Shaping a minibinder for a zinc/iron-chelating domain-containing protein

A protein surface that mixes oily and charged side chains poses an awkward problem: a binder must cover the nonpolar groups without stripping water from charges it cannot pair. This site, on a zinc/iron-chelating domain-containing protein from Rhodocyclales, has that mixture, and the binder is a helical protein of 64 residues. All structures and outcomes here are computed predictions, not laboratory measurements.

Target sequence: MNKQKLRRTPPQELAVAAAGYQREAVIPHCPTCAAPCCKLDKLVLELEWAQLKGLWQLEESRKAFDKRLATGRGPIEIRPANGLYYAHSKPCPAFDAACGCTVYTTPLKPVGCSDFPVYENEGEIMADLRCEAVDLEALKAALTRDLGPDTRIKQSADRDFPFLVTLSVQR

Starting binder: MTEEQKKELLSIIRSLIKKGASDWTIFNAILDFAERHGAIEIFAKLGIPFNMSQSIYKLVRELE

Each mutant is compared with the parent sequence, meaning the best design so far. Target residues are identified as such, and all others belong to the binder.

Against the target, the mutant carrying p.Arg14Lys, p.Leu46Glu, p.Phe50Tyr and p.Glu64Asp is predicted to perform on par with the parent sequence. Lys14 and Asp64 preserve salt bridges to target Asp160 and Arg159, respectively. Tyr50 adds a hydrogen bond to target Glu48, while Glu46 loses a marginal contact. The mutations are not kept.

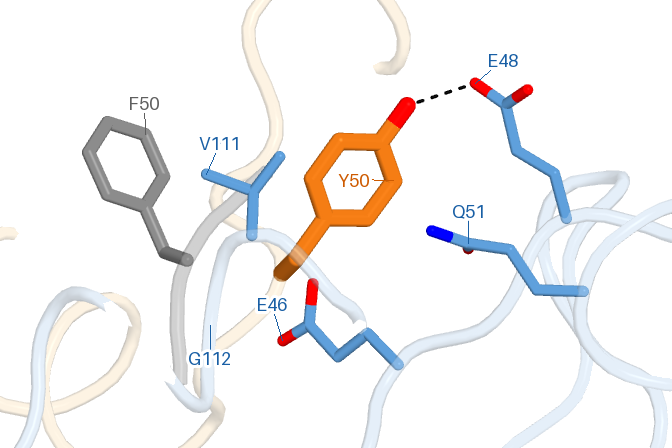
Binder p.Phe50Tyr, old side chain gray and new orange, with target residues including Glu46, Glu48 and Val111 in blue. Each close-up shows one of several predicted models, with close polar atoms joined by dashes; the description keeps to bonds found in a majority of the models.

Let's talk about p.Arg14Gln, p.Glu35Asp, p.Asn51Phe and p.Arg61Met. Together they severely hurt predicted binding and are discarded. In the parent, both arginines pair with target Asp160, and Asn51 hydrogen-bonds to the backbone of target Asp115. Removing these polar groups may be responsible, but the mutant cannot be placed reliably enough to tell.

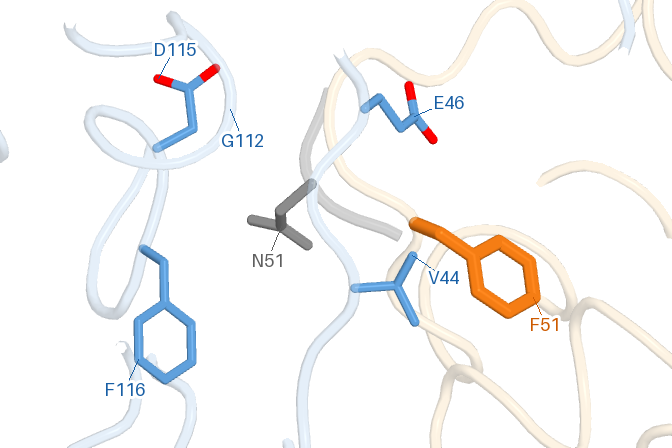
Binder p.Asn51Phe, overlaid on the parent's pose, with target Gly112, Asp115 and Phe116.

Predicted binding verdict, p.Trp24Gln with p.Tyr57Phe: worsened, so the parent stays. Phe57 keeps the tyrosine's nonpolar neighbors. Gln24, in helix 2, gains hydrogen bonds to target His88 and Ser89 but no longer lies against target Arg79. Losing the broad indole ring is a plausible cause, though neither mutation is tested alone.

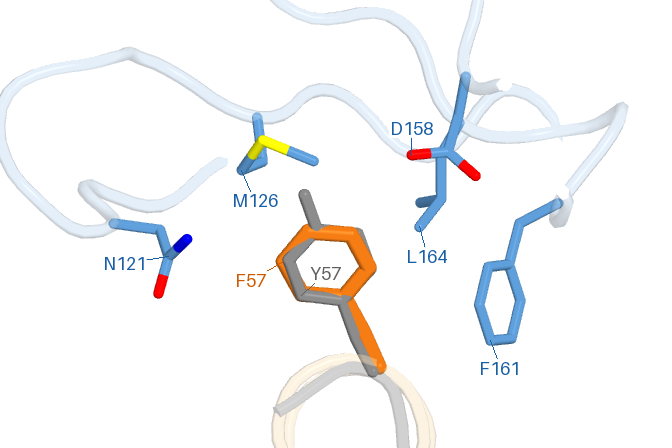
Binder p.Tyr57Phe with target Met126, Phe161 and Leu164.

The p.Gly47Arg mutant is expected to bind about as well as the parent sequence. This loop position goes from having no stable contact to grazing target Glu46, without forming a salt bridge. The parent is unchanged.

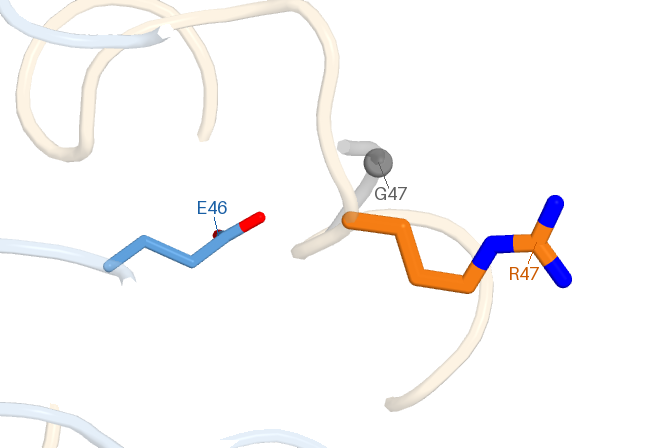
Binder p.Gly47Arg with target Glu46.

Consider p.Asn51Asp with p.Lys58Leu. The pair hurts modelled binding and is dropped. Asp51 rests against target Leu43 and Phe116, giving up the hydrogen bond to the backbone of target Asp115, perhaps because a carboxylate cannot donate one as an amide can. Position 58 only brushes target Asn121 either way.

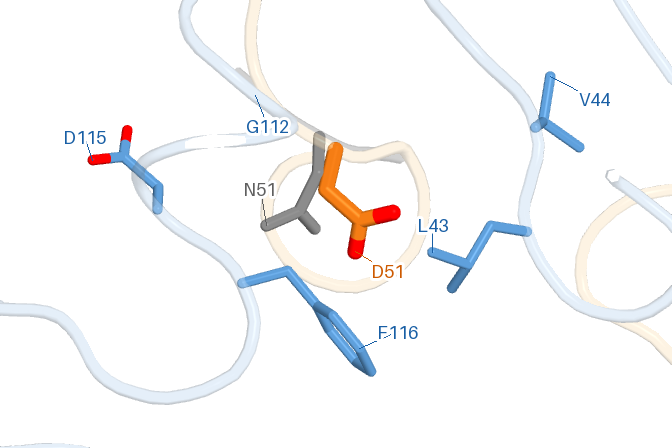
Binder p.Asn51Asp with target Leu43, Asp115 and Phe116.

For p.Asp23Trp with p.Glu35Asp, the computed verdict is weaker binding. Trp23 reaches target Phe161 and Phe163 but sacrifices a salt bridge to target Arg130 and a backbone hydrogen bond to target Lys42. Position 35 has little contact to lose. The aromatic packing seems not to repay the polar losses, and neither mutation is kept.

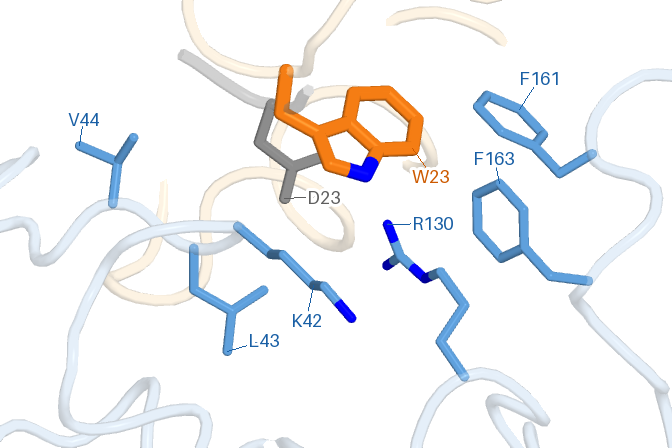
Binder p.Asp23Trp with target Lys42, Arg130, Phe161 and Phe163.

Against the target, p.Ile17Leu is predicted to outperform the parent sequence. This helix 1 residue still meets target Phe161 and now also touches target Asp160. Moving the side chain's branch outward may improve the fit while preserving its oily character. Leu17 is carried forward.

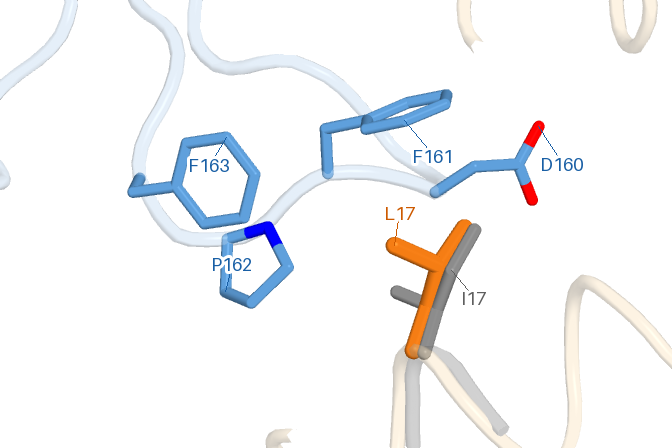
Binder p.Ile17Leu with target Asp160 and Phe161.

Let's turn to p.Phe50Lys with p.Gln54Leu. They help predicted binding, and both join the parent sequence. In helix 4, Leu54 gives up a hydrogen bond to target Asp115, stays against target Tyr119 and reaches target Asn121. Lys50 loses a backbone hydrogen bond to target Glu46 and makes only glancing contacts. Leucine may suit the aromatic ring better than glutamine does, but the two effects cannot be separated.

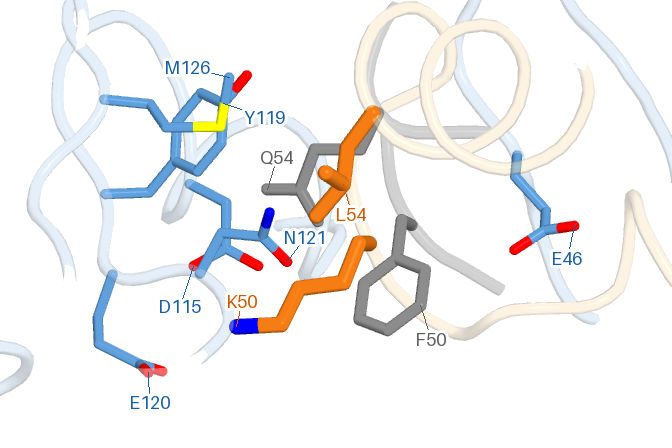
Binder p.Gln54Leu and p.Phe50Lys with target Glu46, Asp115, Tyr119 and Asn121.

Predicted binding verdict, p.Arg14Ile with p.Tyr57Met: worsened. Ile14 cannot maintain the salt bridge to target Asp160. Met57 keeps target Phe161 as a neighbor but trades target Met126 for target Asp158. Either the lost charge or the lost ring could matter, and both mutations are rejected.

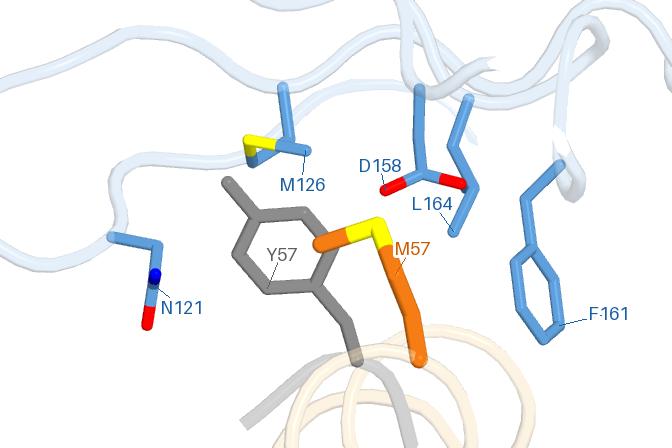
Binder p.Tyr57Met with target Met126, Asp158 and Phe161.

The p.Ser53Ile mutant performs about level with the parent sequence in predicted binding and is set aside. A hydrogen bond to target Arg130 gives way to nonpolar contact with target Phe161 and Phe163, so gain and loss may roughly cancel.

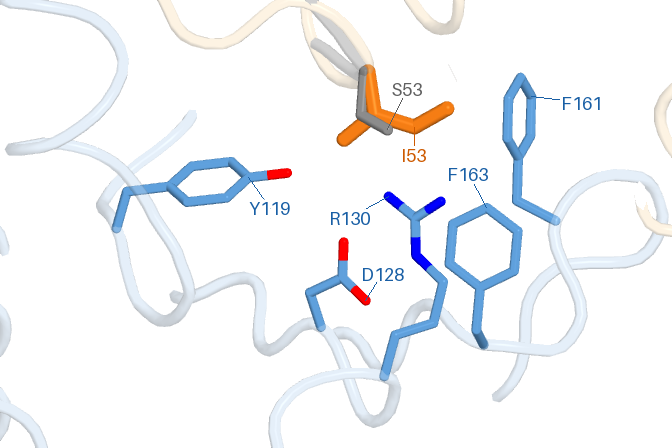
Binder p.Ser53Ile with target Arg130, Phe161 and Phe163.

Now take p.Asp23Asn. It greatly hurts predicted binding, so Asp23 stays. The amide is nearly the same size as the carboxylate but uncharged. The salt bridge to target Arg130 disappears, along with the backbone hydrogen bond to target Lys42 and the bond from Asn51 to target Asp115. The charge probably helps seat this region. Unlike the tryptophan tried earlier, asparagine offers no new packing in return.

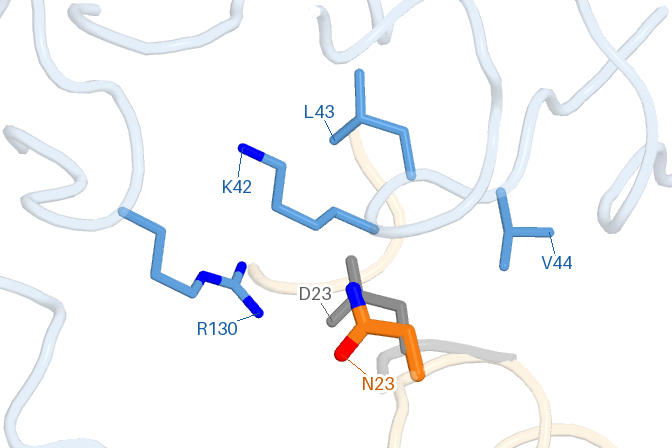
Binder p.Asp23Asn with target Lys42, Leu43 and Arg130.

For p.Ala44Glu, p.Gly47Arg, p.Asn51Thr and p.Ser53Ile together, the computed verdict is improved binding, and all four are carried forward. Arg47 now forms a salt bridge with target Glu46. Thr51 hydrogen-bonds to target Tyr119 instead of the backbone of target Asp115. Ile53 exchanges its bond to target Arg130 for contact with target Phe161, Phe163 and Leu164, while Glu44 merely skims target Asn82. The unmutated Ile48 also settles against target Tyr86 and Val111. Arg47 and Ile53 each made little difference alone, so the gain may come from the other mutations or from the combination.

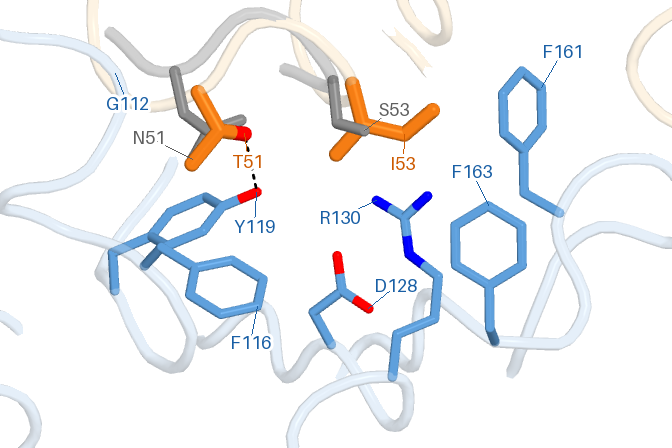
Binder p.Ser53Ile and p.Asn51Thr with target Phe116, Tyr119, Phe161 and Phe163.

The mutant with p.Asp32Met, p.Glu44Ile, p.Ile48Val and p.Val60Ile is predicted to perform worse than the parent sequence and is dropped. Met32 forfeits a salt bridge to target Arg79. The shorter Val48 loses contact with target Val44, Tyr86 and Val111, plus a backbone hydrogen bond to target Glu46. These look like the costlier changes, since position 44 is peripheral and Ile60 still meets target Phe161.

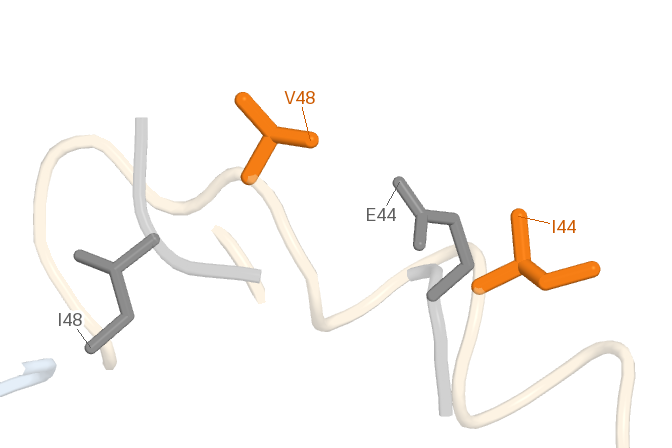
Binder p.Ile48Val and p.Glu44Ile, with the parent overlaid on the mutant's pose.

Let's talk about p.Leu31Ile. It leaves predicted binding essentially unchanged, and Leu31 stays. Both isomers lean on target Arg79 from helix 2, suggesting that this contact tolerates either branching pattern.

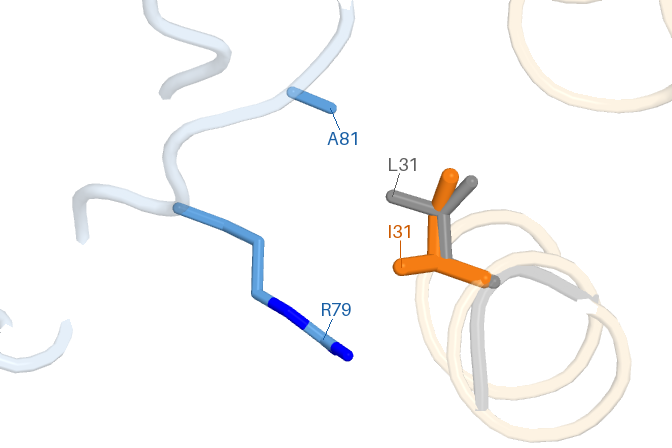
Binder p.Leu31Ile with target Arg79 and Ala81.

Modelled binding verdict, p.Phe43Tyr with p.Leu46Lys: worsened, so neither is kept. In helix 3, Tyr43 touches target Asn82 but loses the backbone hydrogen bond to it, and Lys46 finds no lasting partner. Nearby Ile48 lets go of target Glu46, which suggests that the adjoining loop is disturbed.

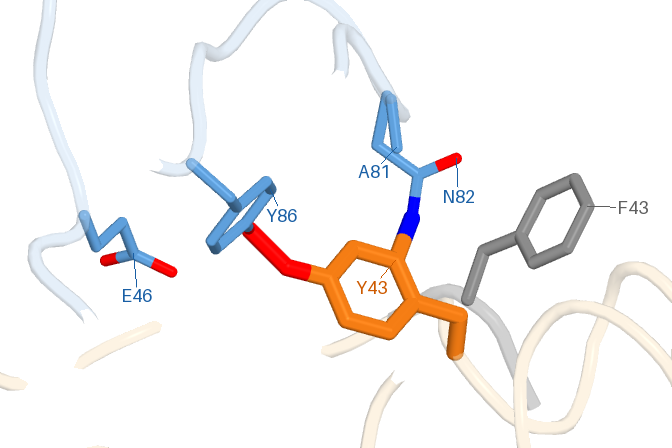
Binder p.Phe43Tyr with target Glu46, Asn82 and Tyr86.

Against the target, the mutant with p.Asp32Glu, p.Pro49Asp, p.Ile56Met and p.Glu64Lys is predicted to roughly match the parent sequence, which is retained. Lys64 replaces a like-charge approach to target Asp160 with salt bridges to target Asp158 and Asp160. However, Glu32 loses the bridge to target Arg79 and Met56 only grazes target Phe161, possibly offsetting that gain. Position 49 remains marginal.

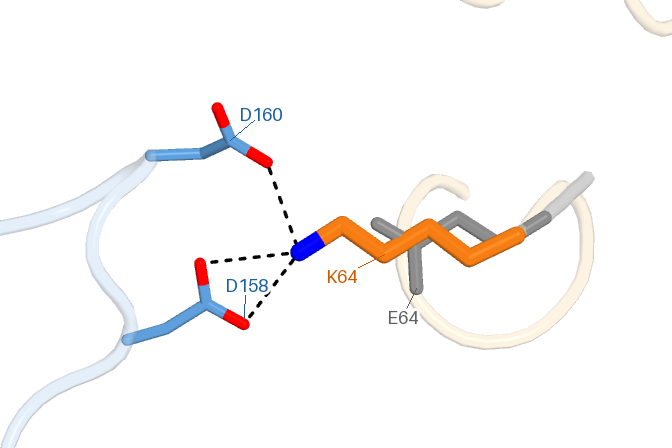
Binder p.Glu64Lys with target Asp158 and Asp160.

The best design overall carries p.Ile17Leu, p.Ala44Glu, p.Gly47Arg, p.Phe50Lys, p.Asn51Thr, p.Ser53Ile and p.Gln54Leu. It is predicted to bind far better than the starting binder, and its interface is modelled with confidence.

Final binder: MTEEQKKELLSIIRSLLKKGASDWTIFNAILDFAERHGAIEIFEKLRIPKTMILSIYKLVRELE

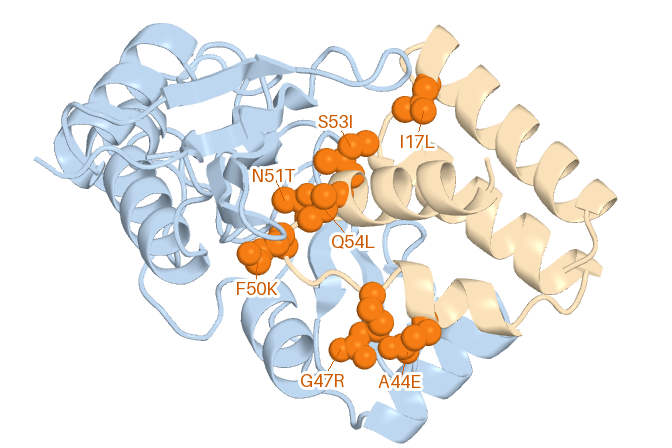
The final complex, target pale blue and binder pale orange, with side chains that differ from the start as orange spheres.

The predictions favor nonpolar patches bordered by paired charges. Leu17, Ile53, Ile56, Tyr57 and Val60 gather around target Phe161, with leucine preferred over isoleucine at 17. Trp24, Ile48 and Met52 cover target Val44 and Tyr86, while Thr51 and Leu54 meet target Tyr119. Among the charges, the clearest preference is for aspartate at 23, facing target Arg130. Arg14 and Arg61 near target Asp160, and Arg47 near target Glu46, also appear suitable, though their support comes from combined mutations.

Above all, the predictions argue against neutralizing Asp23. More tentatively, they disfavor smaller side chains at 24 and 48, phenylalanine or aspartate at 51, and removing the positive charge at 14 or 61.